# Mutating a nanobody against the molybdopterin synthase sulfur carrier subunit

The starting design was a 121-residue nanobody modelled against the strands and neighbouring loops of the molybdopterin synthase sulfur carrier subunit from Orbilia oligospora. All structures and outcomes here came from computed predictions, not measurements.

Target sequence: MASTFTVLYFASAHTYTGKSEDAVPGPMTVSKLFPYLEEKYPGFRKKVLGSCALSVNLDYVDLAEDSEREIQNGDEVGIIPPVSSG

Starting nanobody: QVQLVESGGGSVQAGGSLRLSCAASGYTSDIGLMAWFRQAPGKGDERVAVIVVSDDSTNYADSVKGRFTISQDNAKNTVYLQMNSLKPEDTALYYCASASRGPKGKSVKNWGQGTQVTVSS

Predicted starting complex, target first:
């Protein structure tokens, strides 16, 4: 009986949090995830999350169009910062 | 469409090594993520490793950290899984997946058919 979903941190998200992953209590909508992570890691939204791509179970998620998509317990969410060198 | 073909599976004794390959073909230019999953008998799917194509950043399941390495060769559109120090519990069908980001954020996800890895004690 899963009570959390997993957040996977890549690149600068890994650097900022100091972790490769977190277990986050769910379910929660996509729109609530970034505020949750900001509370846990102050400054995260401005420094990292504002430019990140987001995936849920390898499905890329559009924060504007998919804001009400519910992340279920047992899901895996990827936090994927952009690359400056392109 | 992206097609994914795995290879490199087989039987090996515990403690041994195998290297899996996942060759991508078709419309590969928008692939952003590649991943390896495995399905053991009687168990659900497990994400083994993920690589971000653009910067080689990776993430591993705890069960394989320090033993498995995901890597890529972008010139060949191929992703690899180097599996060392294999254990019987690593026995599974290993398959790769890709995620492409399409227009307006629409995701395109593709799965390979898998390659069997059997680790005997």
């Amino acid at each position: 009986m899963a009570s959390t979903f997993t957040v996977l941190y890549f690149a600068s998200a890994h650097t900022y949090t100091g972790k490769s992953e977190d277990a986050v209590p769910g379910p929660m909508t996509v729109s609530k995830l970034f505020p949750y992570l900001e509370e846990k890691y102050p400054g995260f939204r401005k420094k990292v999350l504002g430019s990140c791509a987001l995936s849920v179970n390898l499905d890329y998620v559009d924060l504007a169009e998919d804001s009400e998509r519910e992340i279920q317990n047992g899901d895996e969410v990827g936090i994927i910062p952009p690359v400056s060198s392109g | 469409q992206v097609q994914l073909v795995e290879s490199g599976g087989g039987s090996v004794q515990a403690g041994g090594s195998l290297r899996l390959s996942c060759a991508a073909s078709g419309y590969t230019s928008d692939i952003g993520l590649m991943a390896w999953f495995r399905q053991a008998p009687g168990k659900g799917d497990e994400r083994v490793a993920v690589i971000v194509v653009s910067d080689d950043s990776t993430n591993y399941a705890d069960s394989v950290k320090g033993r498995f390495t995901i890597s890529q060769d972008n010139a060949k559109n191929t992703v690899y899984l180097q599996m060392n120090s294999l254990k019987p519990e690593d026995t599974a069908l290993y398959y790769c997946a890709s995620a492409s980001r399409g227009p307006k954020g629409k995701s395109v996800k593709n799965w390979g058919q898998g390659t069997q890895v059997t680790v005997s004690s």

Numbering is sequential along each chain, not an antibody scheme, and residues belong to the nanobody unless marked as the target's.

L33 in CDR1 lay against target L58, Y60 and I80, with A35 and framework F37 also meeting target L58. In CDR2, V50, V52, S57 and N59 gathered around target F10. From CDR3, A99, R101, S107 and K109 covered the target's N57 to Y60 loop, while framework R47 formed a salt bridge with target E76. Each new design was built on, and compared with, the best so far, called the incumbent.

## D55I and P103Y

Judged against the starting design, D55I with P103Y improved predicted binding. In CDR2, D55 had only grazed target A11 and V83, whereas isoleucine settled against the valine, and S57 gained a hydrogen bond to the target A11 backbone. Position 103 in CDR3 made no lasting contact either way. Giving the valine a nonpolar partner was the likelier explanation, though neither mutation was tested alone. Both were carried forward.

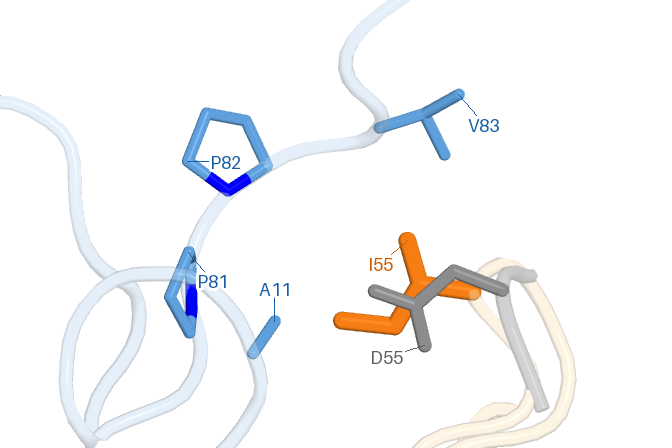
D55I beside target A11, P81, P82 and V83, with the old side chain gray, the new one orange and target residues blue. The close-ups each come from a single predicted structure, whose polar contacts are dashed; the discussion ignores those that don't recur across predictions.

## S54R and I55D

With S54R and I55D, predicted binding went down. Arginine lost the light touch that S54 had on target V83. The restored aspartate still lay against that valine, but the S57 hydrogen bond disappeared. A new salt bridge from R47 to target E21 and a bond from N59 to the target Y9 backbone did not compensate, perhaps because charged residues suited the patch around the valine poorly. The incumbent stayed.

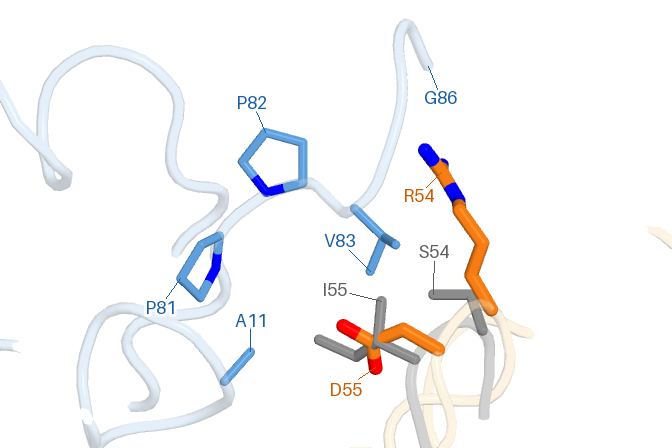
I55D and S54R with target A11, P81, P82, V83 and G86.

## S57T and T58D

The S57T and T58D changes seemed to hurt modelled binding badly, and both were dropped. Threonine kept contact with target F10 but lost serine's packing and backbone hydrogen bond at target A11. Its extra methyl may have prevented the hydroxyl from lining up. Position 58 only skimmed target F10 before and after, although a cost from its new charge could not be excluded.

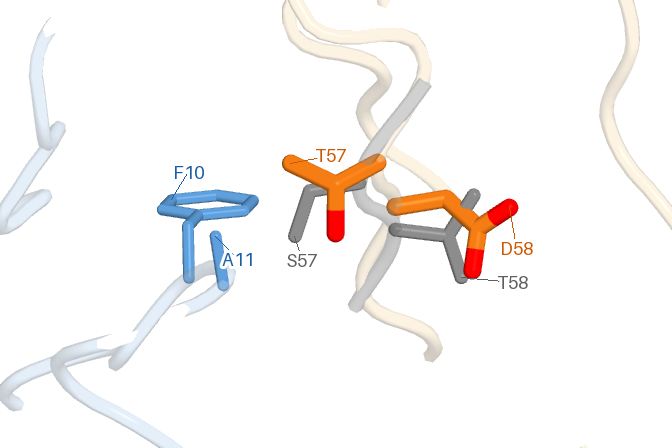
S57T and T58D with target F10 and A11.

## S54A and K106R

Once S54A and K106R were in the sequence, predicted affinity was about unchanged. Alanine brushed target V83 as serine had, and neither lysine nor arginine at CDR3 position 106 held a target contact. The serine hydroxyl apparently contributed little. The incumbent was retained.

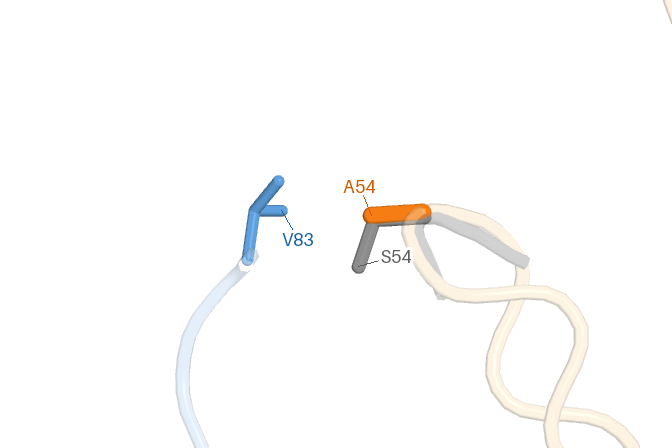
S54A beside target V83.

## G32A, L33Y and A35L

Compared with the incumbent, G32A, L33Y and A35L greatly diminished predicted binding. Y33 kept leucine's partners and added a hydrogen bond to target S55, L35 pressed more closely on target L58, and A32 stayed marginal. However, F37 came away from target L58 and A99 from target Y60. Despite new CDR3 hydrogen bonds, the bulkier CDR1 may have crowded out its neighbours. None of these mutations was kept.

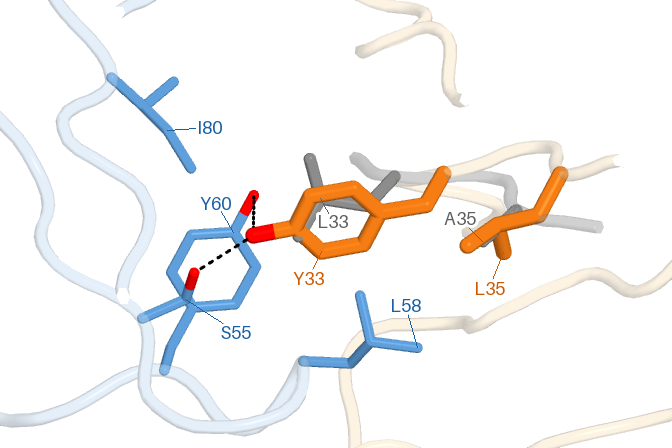
L33Y and A35L with target S55, L58, Y60 and I80.

## A35D and S100F

For A35D and S100F, computed binding went sharply down, and the incumbent stood. Aspartate put a carboxylate against target L58 and near target E76, probably paying for both desolvation and repulsion. In CDR3, F100 lost serine's faint contact with target Y60, and K109 lost its hydrogen bond to the target N57 backbone. W111 newly reached target L58, but that was not enough.

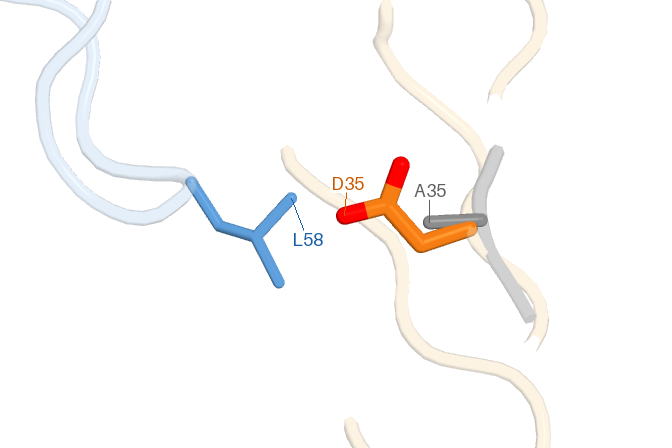
A35D beside target L58.

## L33F, I55D and K104F

Together, L33F, I55D and K104F appeared to do serious harm to predicted binding. F33 kept leucine's contacts and reached target S55, but A99 lost target L58. D55 only grazed target V83, the S57 hydrogen bond vanished again, and position 104 remained off the interface. The larger ring and the loss of isoleucine could each have contributed. The design was set aside.

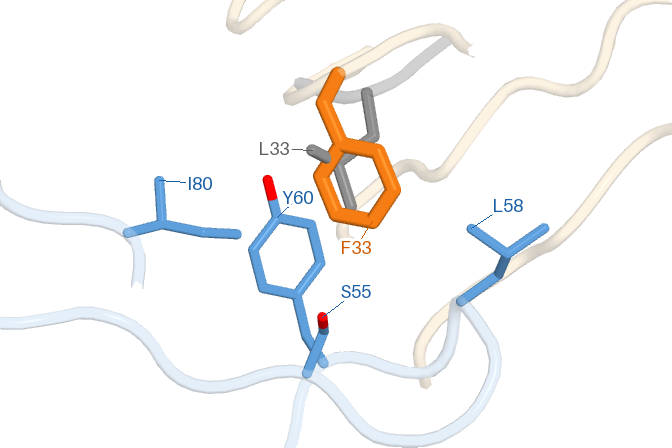
L33F among target S55, L58, Y60 and I80.

## L33F, A35L and S107F

With L33F, A35L and S107F in place, expected affinity was far lower. F107 lay on target L58 and D59 but gave up serine's hydrogen bond to the target Y60 backbone. F33 and L35 both met target L58, while F37 lost it and A99 lost target Y60. The same losses had followed the earlier enlargement of positions 33 and 35, again suggesting crowding. The incumbent remained.

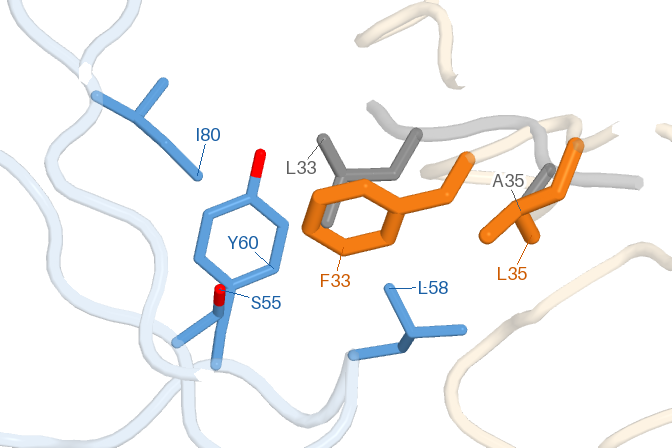
L33F and A35L with target S55, L58, Y60 and I80.

## S54Y and T58A

Judged against the incumbent, S54Y and T58A conferred better predicted binding. Where serine had hardly reached target V83, tyrosine rested on target P82 and V83, a nonpolar surface suited to a ring. A58 stayed at the fringe of target F10, and A99 lost contact with target Y60. The added packing plausibly helped, though T58A may have shared the credit. This design became the incumbent.

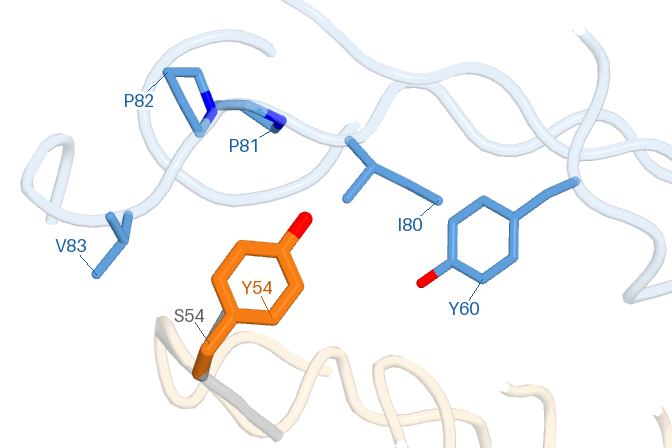
S54Y with target Y60, I80, P81, P82 and V83.

## V52K and K109H

After V52K and K109H, predicted binding fell steeply, and both were discarded. The nanobody could not be placed reliably, so its new contacts were unknown. In the incumbent, V52 sat against target F10 and I80, an unpromising place for a charge. K109 lay along target L58, bonded to the target N57 backbone and formed a salt bridge with target D59, a role that a shorter, mostly neutral histidine would probably struggle to fill.

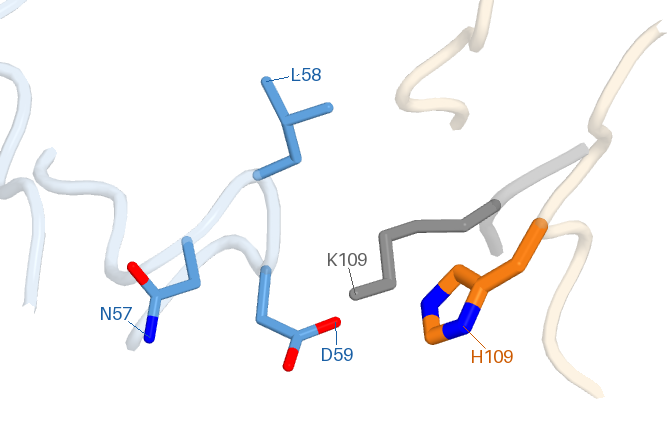
K109H laid onto the earlier design's pose, with target N57, L58 and D59.

## L33E and A58L

The L33E and A58L pair seemed to hurt a great deal in the prediction. Glutamate hydrogen-bonded to target S55, but its charge sat among target L58, Y60 and I80, where burial was probably costly. The nanobody's new leucine only skimmed target F10. Y54 also lost target P82, and K109 lost its salt bridge. Neither mutation was carried forward.

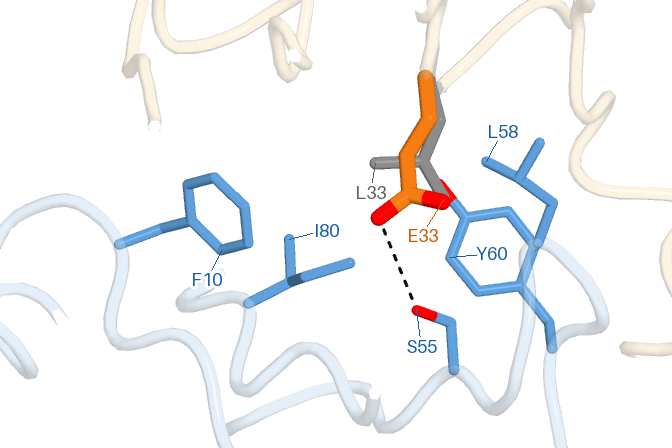
L33E among target F10, S55, L58, Y60 and I80.

## L33V and S107G

Once L33V and S107G were introduced, modelled affinity was much lower. The shorter valine retained target Y60 but no longer reached target L58 or I80. Glycine lost the hydrogen bond to the target Y60 backbone and most of serine's packing, and the K109 salt bridge broke too. Trimming these side chains probably left the interface underfilled, and the incumbent held.

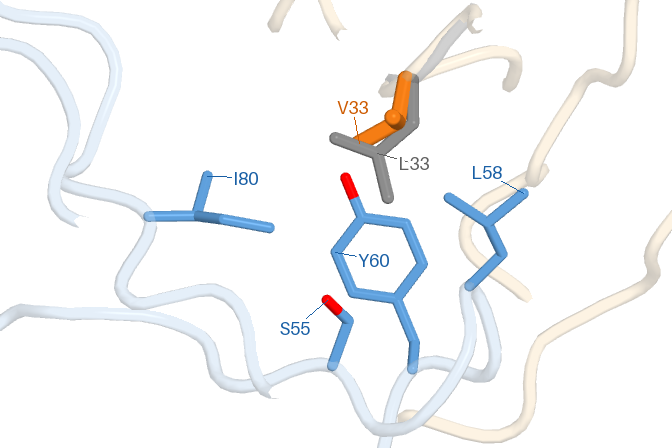
L33V with target S55, L58, Y60 and I80.

## D30S, Y54P and S100Y

Relative to the incumbent, D30S, Y54P and S100Y improved computed binding, and all were kept. Their own contacts did not explain why: position 30 stayed off the target, proline kept target V83 but lost target P82, and Y100 merely brushed target Y60.

Elsewhere, R101 gained a hydrogen bond to the target V61 backbone, A99 regained target Y60, and N59 switched its hydrogen bond from the target S20 backbone to target E21. The mutations may have acted indirectly by reshaping the loops.

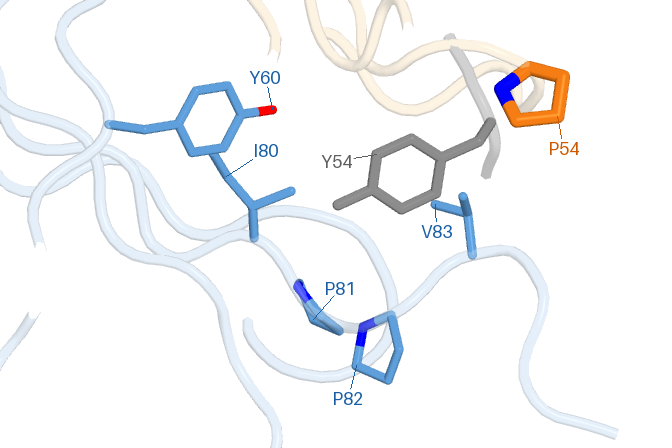
Y54P with target Y60, I80, P81, P82 and V83.

## A58I and K109I

With A58I and K109I, predicted binding dropped a long way. I109 still lay against target L58 and D59 but lacked lysine's salt bridge and its bond to the target N57 backbone. The recent gains at A99 and R101 also disappeared. Since I58 remained peripheral to target F10, losing the lysine's amine was the likelier cause. The incumbent stayed.

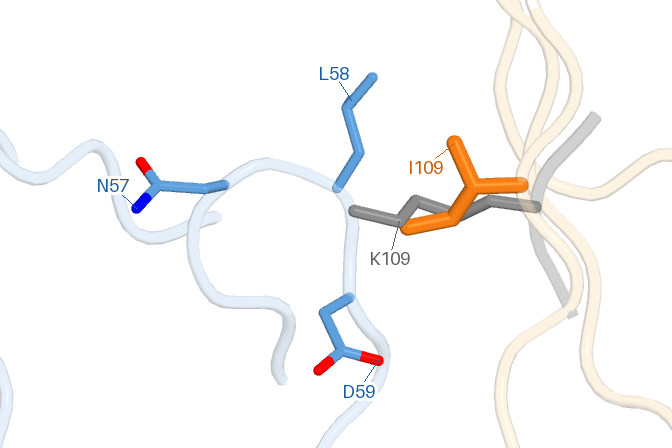
K109I beside target N57, L58 and D59.

## G32L and V53I

The G32L and V53I changes looked very damaging to modelled binding and were not kept. Leucine made fuller contact with target Y60 than glycine had, but A99 lost that ring and R101 lost its hydrogen bond to target V61. I53 lost a faint contact with target V83, and N59 returned to target S20. One reading was that leucine took space that CDR3 needed.

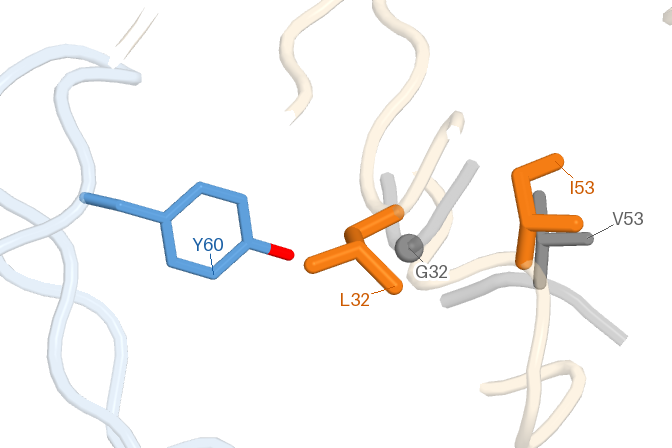
G32L and V53I with target Y60.

## I55R and N59D

With I55R and N59D in the sequence, predicted affinity was far lower. Arginine kept target V83 and added contact with target A11 and a hydrogen bond to the target P82 backbone. The nanobody's new aspartate, however, lost asparagine's packing on target L8 and F10, and faced target E21 with a like charge in place of a hydrogen bond. That seemed the likelier culprit, although K109 also lost its salt bridge. Both mutations were dropped.

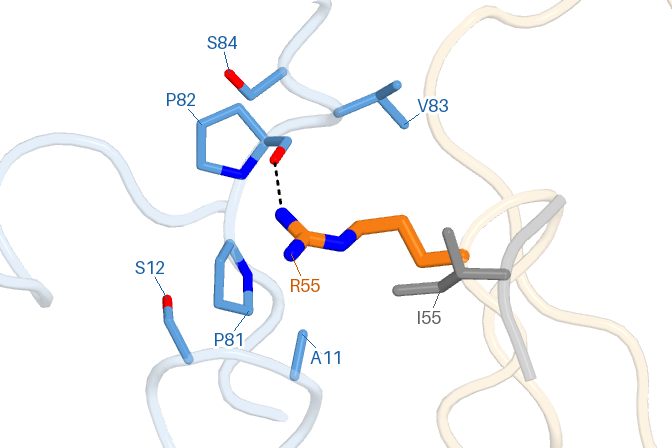
I55R with target A11, S12, P81, P82, V83 and S84.

## The final design and what this target wants

The best design came from the D30S, Y54P and S100Y step. Relative to the start it carried D30S, S54P, D55I, T58A, S100Y and P103Y. It was predicted to bind far better, with a confidently modelled interface.

Final nanobody: QVQLVESGGGSVQAGGSLRLSCAASGYTSSIGLMAWFRQAPGKGDERVAVIVVPIDSANYADSVKGRFTISQDNAKNTVYLQMNSLKPEDTALYYCASAYRGYKGKSVKNWGQGTQVTVSS

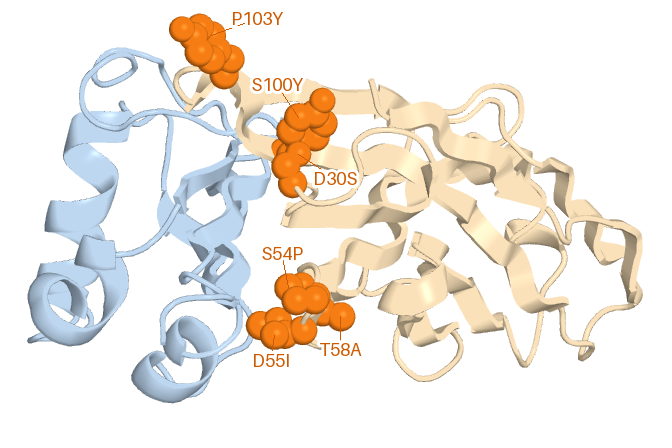
The whole final complex, with the target pale blue, the nanobody pale orange and side chains that differ from the start as orange spheres.

The predictions favored a closely fitted nonpolar centre over target F10, L58, Y60 and I80: leucine at 33 and small residues at 32 and 35, alongside F37, V50 and V52. Near target V83, they favored isoleucine at 55 with proline or tyrosine at 54. Around that packing, they preferred serines at 57 and 107 to bond with the target backbone, neutral asparagine at 59 beside target E21, and lysine at 109 to pair with target D59.

They argued against charge in the nonpolar centre, acids near target E21 or E76, and resizing L33 or enlarging its neighbours, even when that added contacts. Because every design changed several residues at once, these preferences remained inferences about individual positions.